Designing a helical minibinder for a Streptomyces protein

The starting design was a 79-residue minibinder with two long helices lying against its target, a pyridoxamine 5'-phosphate oxidase family protein from an unclassified Streptomyces (possibly just one domain). All structures and binding outcomes here were computed, with no measured affinities behind them.

Target: MSPNDAFRALDRQECLRLLTKVPVGRVVYTRQALPAVLPINFSLDTDASVLLCTSPASDLVHAINGVVVAFEADEFDAATRSGWSVVVTGRATVVTDPAEHERLSQTGPTSWMPLRDTVFVRIESELVTGRELRGALSTQ

Starting binder: SKKRERELAATRRALTDVAPNIEETEKDIEEIDRLIAESESEEEKKALRKEKDDLKALLLQFESLQQKLEKIEKKLEAA

The predicted pose of the binder on its target:
């Protein structure tokens, strides 16, 4: 199997459907001039943007508001050596509009950690890229 | 009230946003069904059915958001 056969670039719709298969991804951003990675639960909003739910006290909120970030999710099976990864690259915005906050409270992500107060962050799906690794168990 | 009007507007914008995503996902499912009908390979049909199941999950996610938003819209309109 050639490297090109084992490895396939995914289009936007393929990436979006794969994001529905996992509840957690990772935000990649800059904190104090260094790269930072934060695992976090997420969901897709109606416009296919990535929604995060976190605490107002979180350093994430202050580090990424108005900044372009990356969000990555993946799922791999070691037994079949197959899986996928998706990266969403876009501007992150803290939701400050009270009407949007109320809407998201009713429809949006629920934090896996107990939160007293909730802040929503939206990552626009400006660039969505992904890769799929086919399993090594091909009959060829 | 102004608060209710803003919440209704936000709900309606979200409903507008979700409609094309539902339509596109439905089109992708229809295309998969066409490819299944055309295929002479059981192995290919099996792979296409798996892809169809993933698309159905995506469609369900958008439809669930739509249904929740429609209930919210109805409540806000009735007030």
């Amino acid at each position: 199997m050639s490297p090109n056969d084992a490895f396939r670039a995914l289009d936007r719709q393929e990436c979006l459907r794969l994001l529905t298969k996992v509840p957690v991804g990772r935000v990649v951003y800059t904190r104090q001039a260094l790269p930072a990675v934060l695992p976090i639960n997420f969901s897709l909003d109606t416009d296919a943007s990535v929604l995060l739910c976190t605490s107002p006290a979180s350093d994430l909120v202050h580090a990424i508001n108005g900044v372009v970030v990356a969000f990555e999710a993946d799922e791999f099976d070691a037994a079949t050596r197959s899986g996928w990864s998706v990266v969403v690259t876009g501007r992150a915005t803290v939701v400050t509009d009270p009407a949007e906050h109320e809407r998201l409270s009713q429809t949006g992500p629920t934090s896996w950690m107990p939160l007293r107060d909730t802040v929503f962050v939206r990552i626009e799906s400006e660039l969505v890229t992904g890769r799929e690794l086919r399993g090594a168990l091909s009959t060829q | 009230s102004k608060k209710r009007e803003r919440e209704l507007a936000a709900t309606r914008r979200a409903l507008t946003d979700v409609a094309p995503n539902i339509e596109e996902t439905e089109k992708d499912i229809e295309e998969i069904d066409r490819l299944i009908a055309e295929s002479e390979s059981e192995e290919e049909k099996k792979a296409l059915r798996k892809e169809k199941d993933d698309l159905k999950a995506l469609l369900l996610q958008f439809e669930s958001l739509q249904q929740k938003l429609e209930k919210i819209e109805k409540k806000l309109e009735a007030a």

The binder's first helix ran from target A99, past the T46 loop, to Q13. Its second helix returned along target R17 and K21, forming salt bridges, and continued to Q106 and T107. Each trial mutated the binder and was compared with the baseline, the best design so far.

Trial 1. Relative to the baseline, E24A, D54N and L58A together were predicted to bind far worse. Binder E24 had touched target Q13, D54 had paired with K21, and L58 had rested against L16, R17 and T20. The variant could not be placed reliably, perhaps because it gave up both a charge pair and hydrophobic bulk.

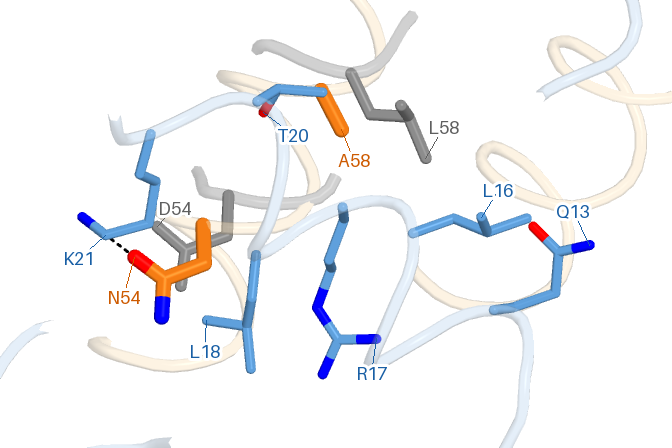
Binder L58A and D54N near target L16, R17, T20 and K21, with old side chains gray, new ones orange and target residues blue. Throughout, dashed lines are the polar contacts of just the one model drawn; a bond that most other predictions lack is treated as absent in the text.

Trial 2. Carrying E24L, L65D and K68R, the binder was greatly impaired in predicted binding. Binder E24 had met target Q13, L65 had lain against D45, T46 and T107, and K68 had touched T107. No dependable pose emerged. An aspartate beside target D45 could be repelled, though the other mutations may have contributed.

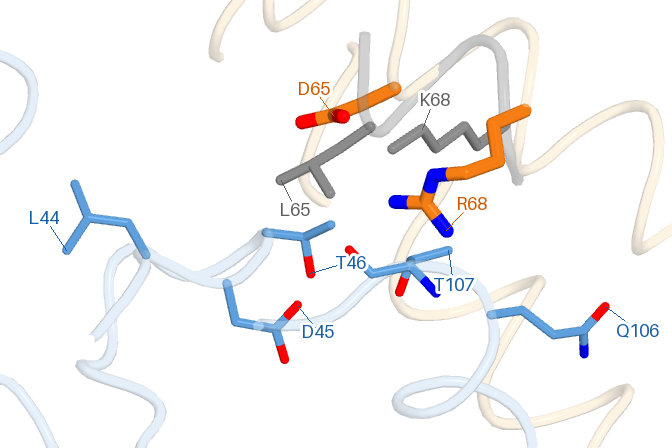
Binder L65D and K68R, laid onto the earlier pose, near target D45, T46 and T107.

Trial 3. It seemed that R13M with L65K left predicted affinity much lower. Binder R13 had only grazed target D97 and E100, whereas L65 sat well within the interface. With the new pose uncertain, the loss could not be assigned to either.

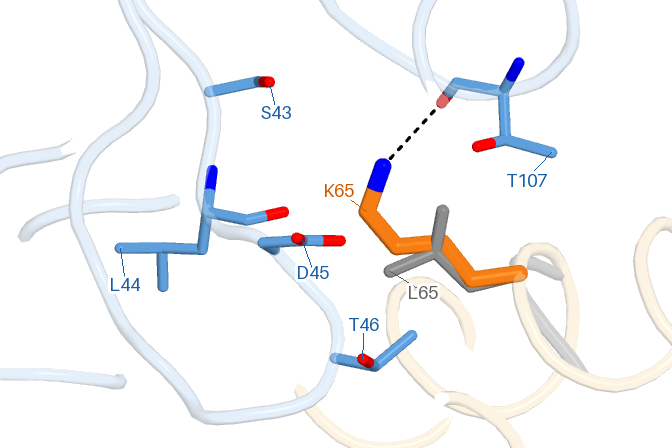
Binder L65K near target D45, T46 and T107.

Trial 4. V18A, E24M and K68E in the binder sharply weakened modelled binding. The original side chains had touched target T46, Q13 and T107, respectively. Shrinking the valine, removing one charge and reversing another disturbed widely separated spots, and no convincing complex resulted.

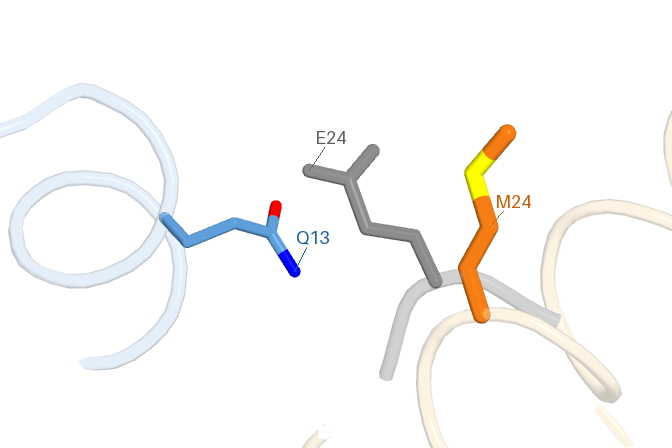
Binder E24M, laid onto the earlier pose, near target Q13.

Trial 5. Against the baseline, R6K, D17S and E51R were expected to bind worse. Binder R6 had brushed target A99, D17 had sat by T46 and D47, and E51 had formed a salt bridge with R17. The new arrangement was unresolved, but an arginine facing target R17 would plausibly turn attraction into repulsion.

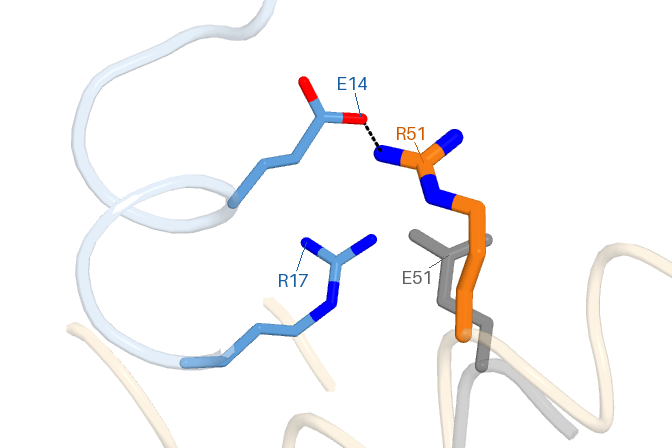
Binder E51R near target E14 and R17.

Trial 6. With E24N, E51T and K68E, the binder was badly impaired in computed binding. These positions had contacted target Q13, R17 and T107. No trustworthy pose was found, and threonine's lack of a charge to pair with R17 was one possible cause.

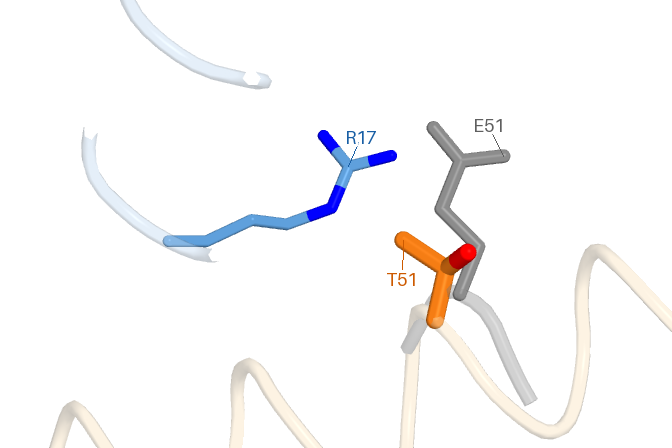
Binder E51T, laid onto the earlier pose, near target R17.

Trial 7. K3E appeared to leave predicted affinity lower. Neither side chain made lasting contact with the target, and binder D54 even gained a salt bridge to target R17. The contacts did not explain this result.

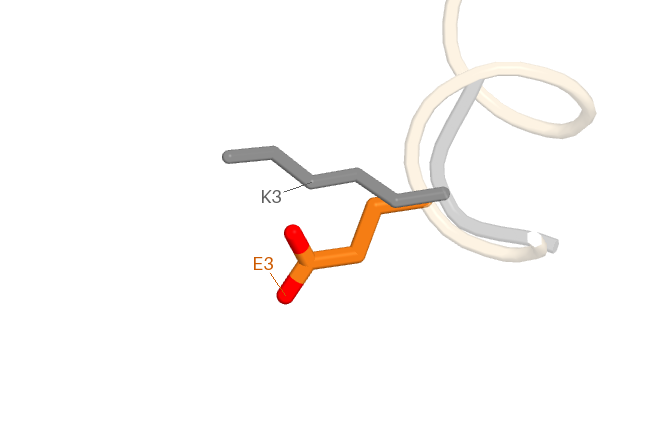
Binder K3E, with no target residue close enough to draw.

Trial 8. E51S in the binder greatly weakened predicted binding, and left no reliable pose. The glutamate had lain uncomfortably near target E14 while bridging to R17. This lone mutation suggested that the salt bridge was worth more than relief from the neighboring like charge.

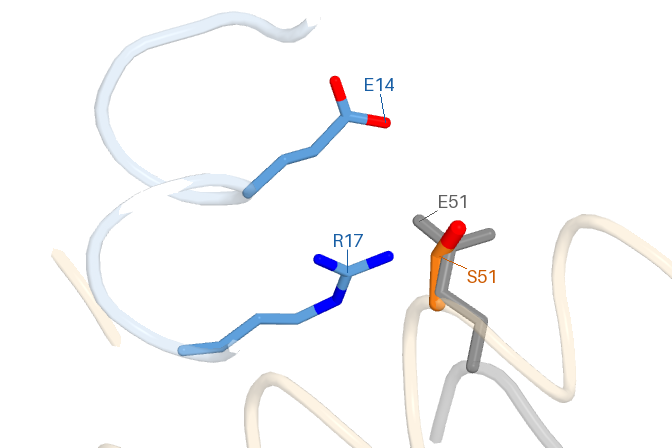
Binder E51S near target E14 and R17.

Trial 9. Relative to the baseline, L55W was predicted to bind far better. The leucine had reached only target R17, while tryptophan covered Q13, E14 and R17. Its broad ring probably suited the nonpolar stems of these long polar side chains. Binder D54 also gained a salt bridge to target R17, D28 and Q61 drew closer to Q13 and T20, and E51 eased away from E14. This became the baseline.

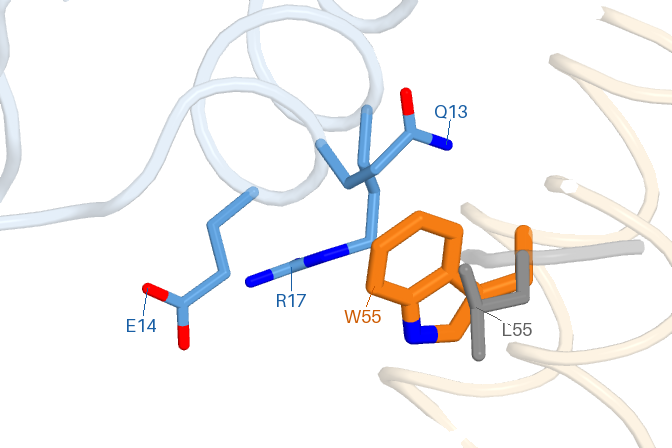
Binder L55W near target Q13, E14 and R17.

Trial 10. Carrying E51D, the binder was severely impaired in modelled binding. Glutamate had bridged to target R17, but aspartate made no lasting contact, and binder D54 lost some contact with target K21. The charge was unchanged, so being one carbon shorter probably left the acid out of reach.

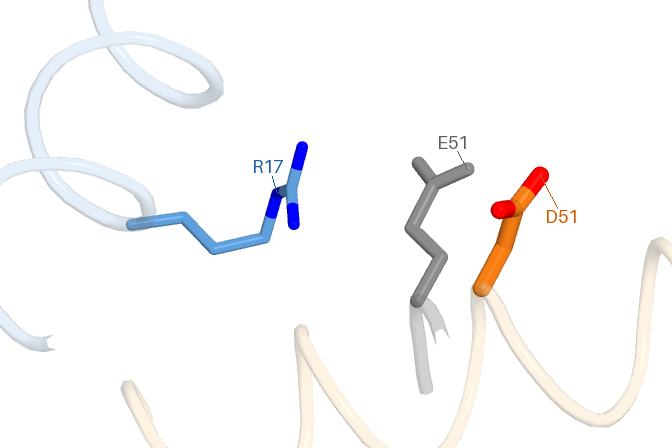
Binder E51D near target R17.

Trial 11. It seemed that V18I with I72V left computed affinity far lower. Binder V18 had rested on target T46, and I72 on Q106. The variant could not be positioned with confidence. Crowding at the first spot or a gap at the second might explain it.

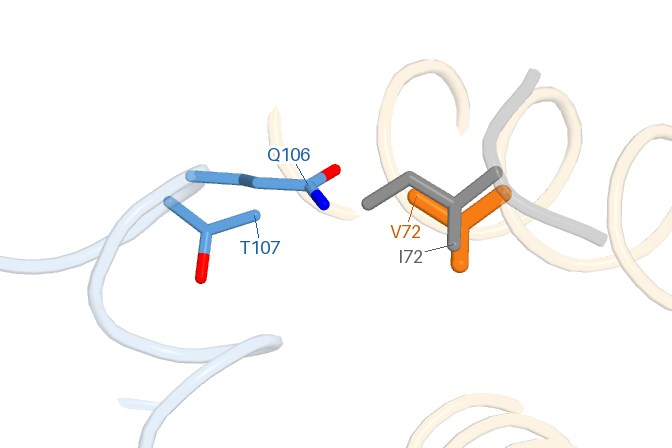
Binder I72V near target Q106 and T107.

Trial 12. L58A in the binder, this time alone, sharply weakened predicted binding. Leucine had covered target L16 and T20, and the alanine variant had no dependable pose. A methyl group was probably too small to fill this hydrophobic patch, which may also help explain trial 1.

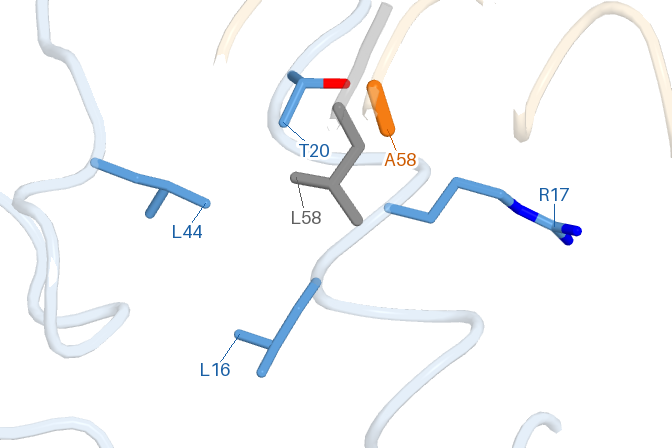
Binder L58A near target L16, R17, T20 and L44.

Trial 13. Compared with the baseline, E24Q and D33S were expected to bind better. Glutamine touched target Q13 just as glutamate had, and binder position 33 stayed clear of the interface. Shedding two negative charges may have suited this rather acidic site, but the contacts offered no explanation. Both mutations joined the baseline.

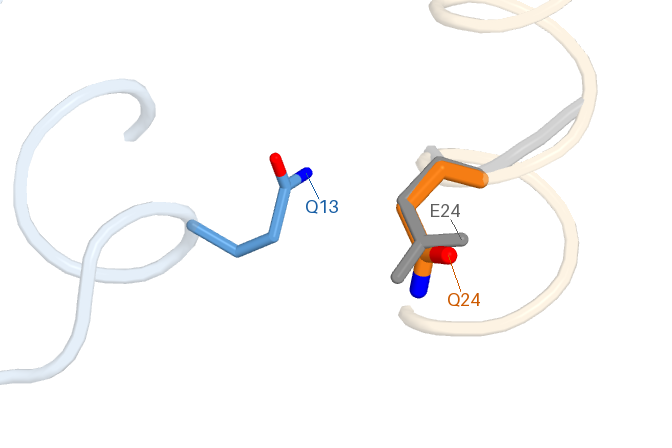
Binder E24Q near target Q13.

Trial 14. With A10V, E38A and Q61H, the binder was improved in predicted binding. Alanine 10 had touched only target A99, while valine also reached E100 and R103. Binder Q61 had skimmed target T20, whereas histidine lay against L44 and hydrogen-bonded to its backbone. Position 38 made no steady contact either way. The additions apparently outweighed lost contacts between binder E7 and target E102, and binder A14 and target R103. No mutation could be credited alone, and all three were kept.

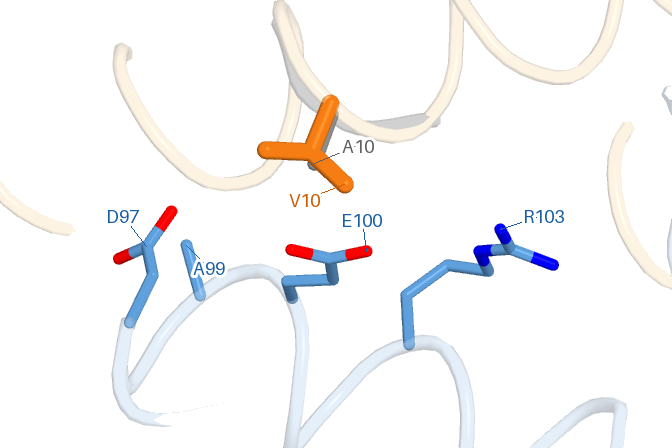
Binder A10V near target D97, A99, E100 and R103.

Trial 15. F62Q appeared to leave predicted affinity much lower. Phenylalanine had only lightly touched target D45, T46 and A48, and glutamine held no steady contact. Binder D28, L58 and H61 also lost contact area with target Q13, L16 and L44, respectively. The ring may therefore have braced the surrounding interface.

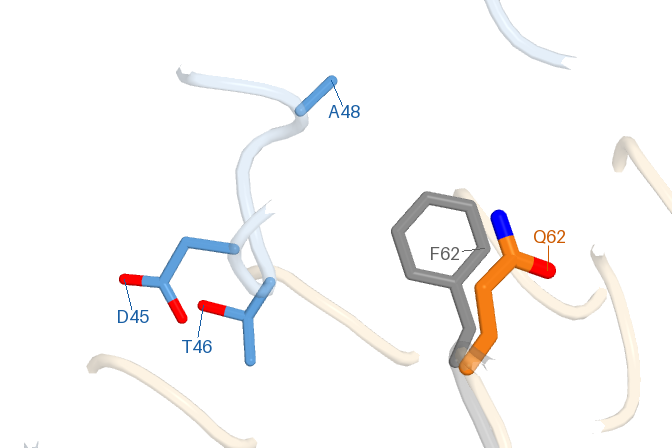
Binder F62Q near target D45, T46 and A48.

Trial 16. E7H, A14D and L65K in the binder weakened modelled binding. H7 kept its contact with target A99 and added a hydrogen bond to E102. D14 stayed against T46 and added a salt bridge to R103. K65 remained by D45 and T46, trading leucine's nonpolar contact with T107 for a backbone hydrogen bond. Binder R13 paired with target E100 but approached the positive R103 and R122, while V10 lost E100. Repulsion and the cost of burying charges may have outweighed the new bonds.

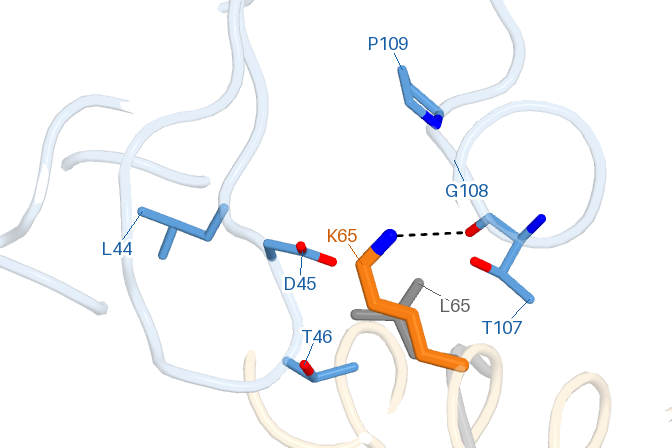
Binder L65K near target D45, T46 and T107.

The best design came from trial 14. It carried A10V, E24Q, D33S, E38A, L55W and Q61H, and was predicted to bind far better than the start, with a confidently modelled interface.

Final binder: SKKRERELAVTRRALTDVAPNIEQTEKDIEEISRLIAASESEEEKKALRKEKDDWKALLLHFESLQQKLEKIEKKLEAA

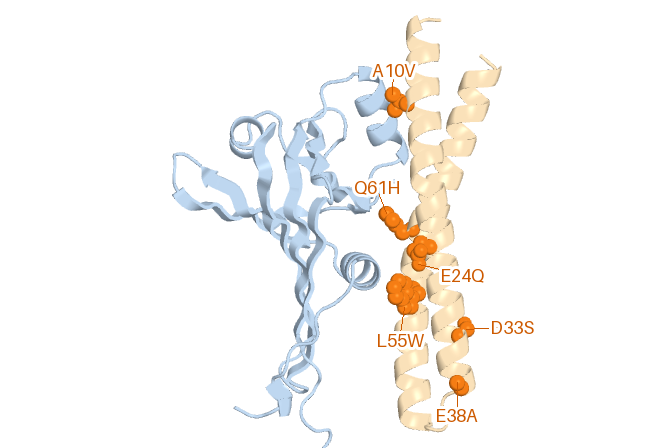
The final complex, with the target pale blue, the binder pale orange and side chains changed from the start as orange spheres.

For this target, the predictions favored a binder anchored on the helix around target R17: glutamate at binder position 51 to reach that arginine, tryptophan at 55 to cover Q13, E14 and R17, leucine at 58 against L16 and T20, and phenylalanine at 62 as likely support. Binder D54 supplied salt bridges to target R17 and K21, while N21 and D28 hydrogen-bonded to the T46 backbone and Q13. Binder V10, Q24 and H61 were favored only within combinations.

The predictions argued against shortening E51, shrinking L58 or making position 62 polar. Less certainly, they disfavored a charge at binder position 65, since every such variant also carried other mutations. Extra polar bonds did not guarantee a better predicted binder.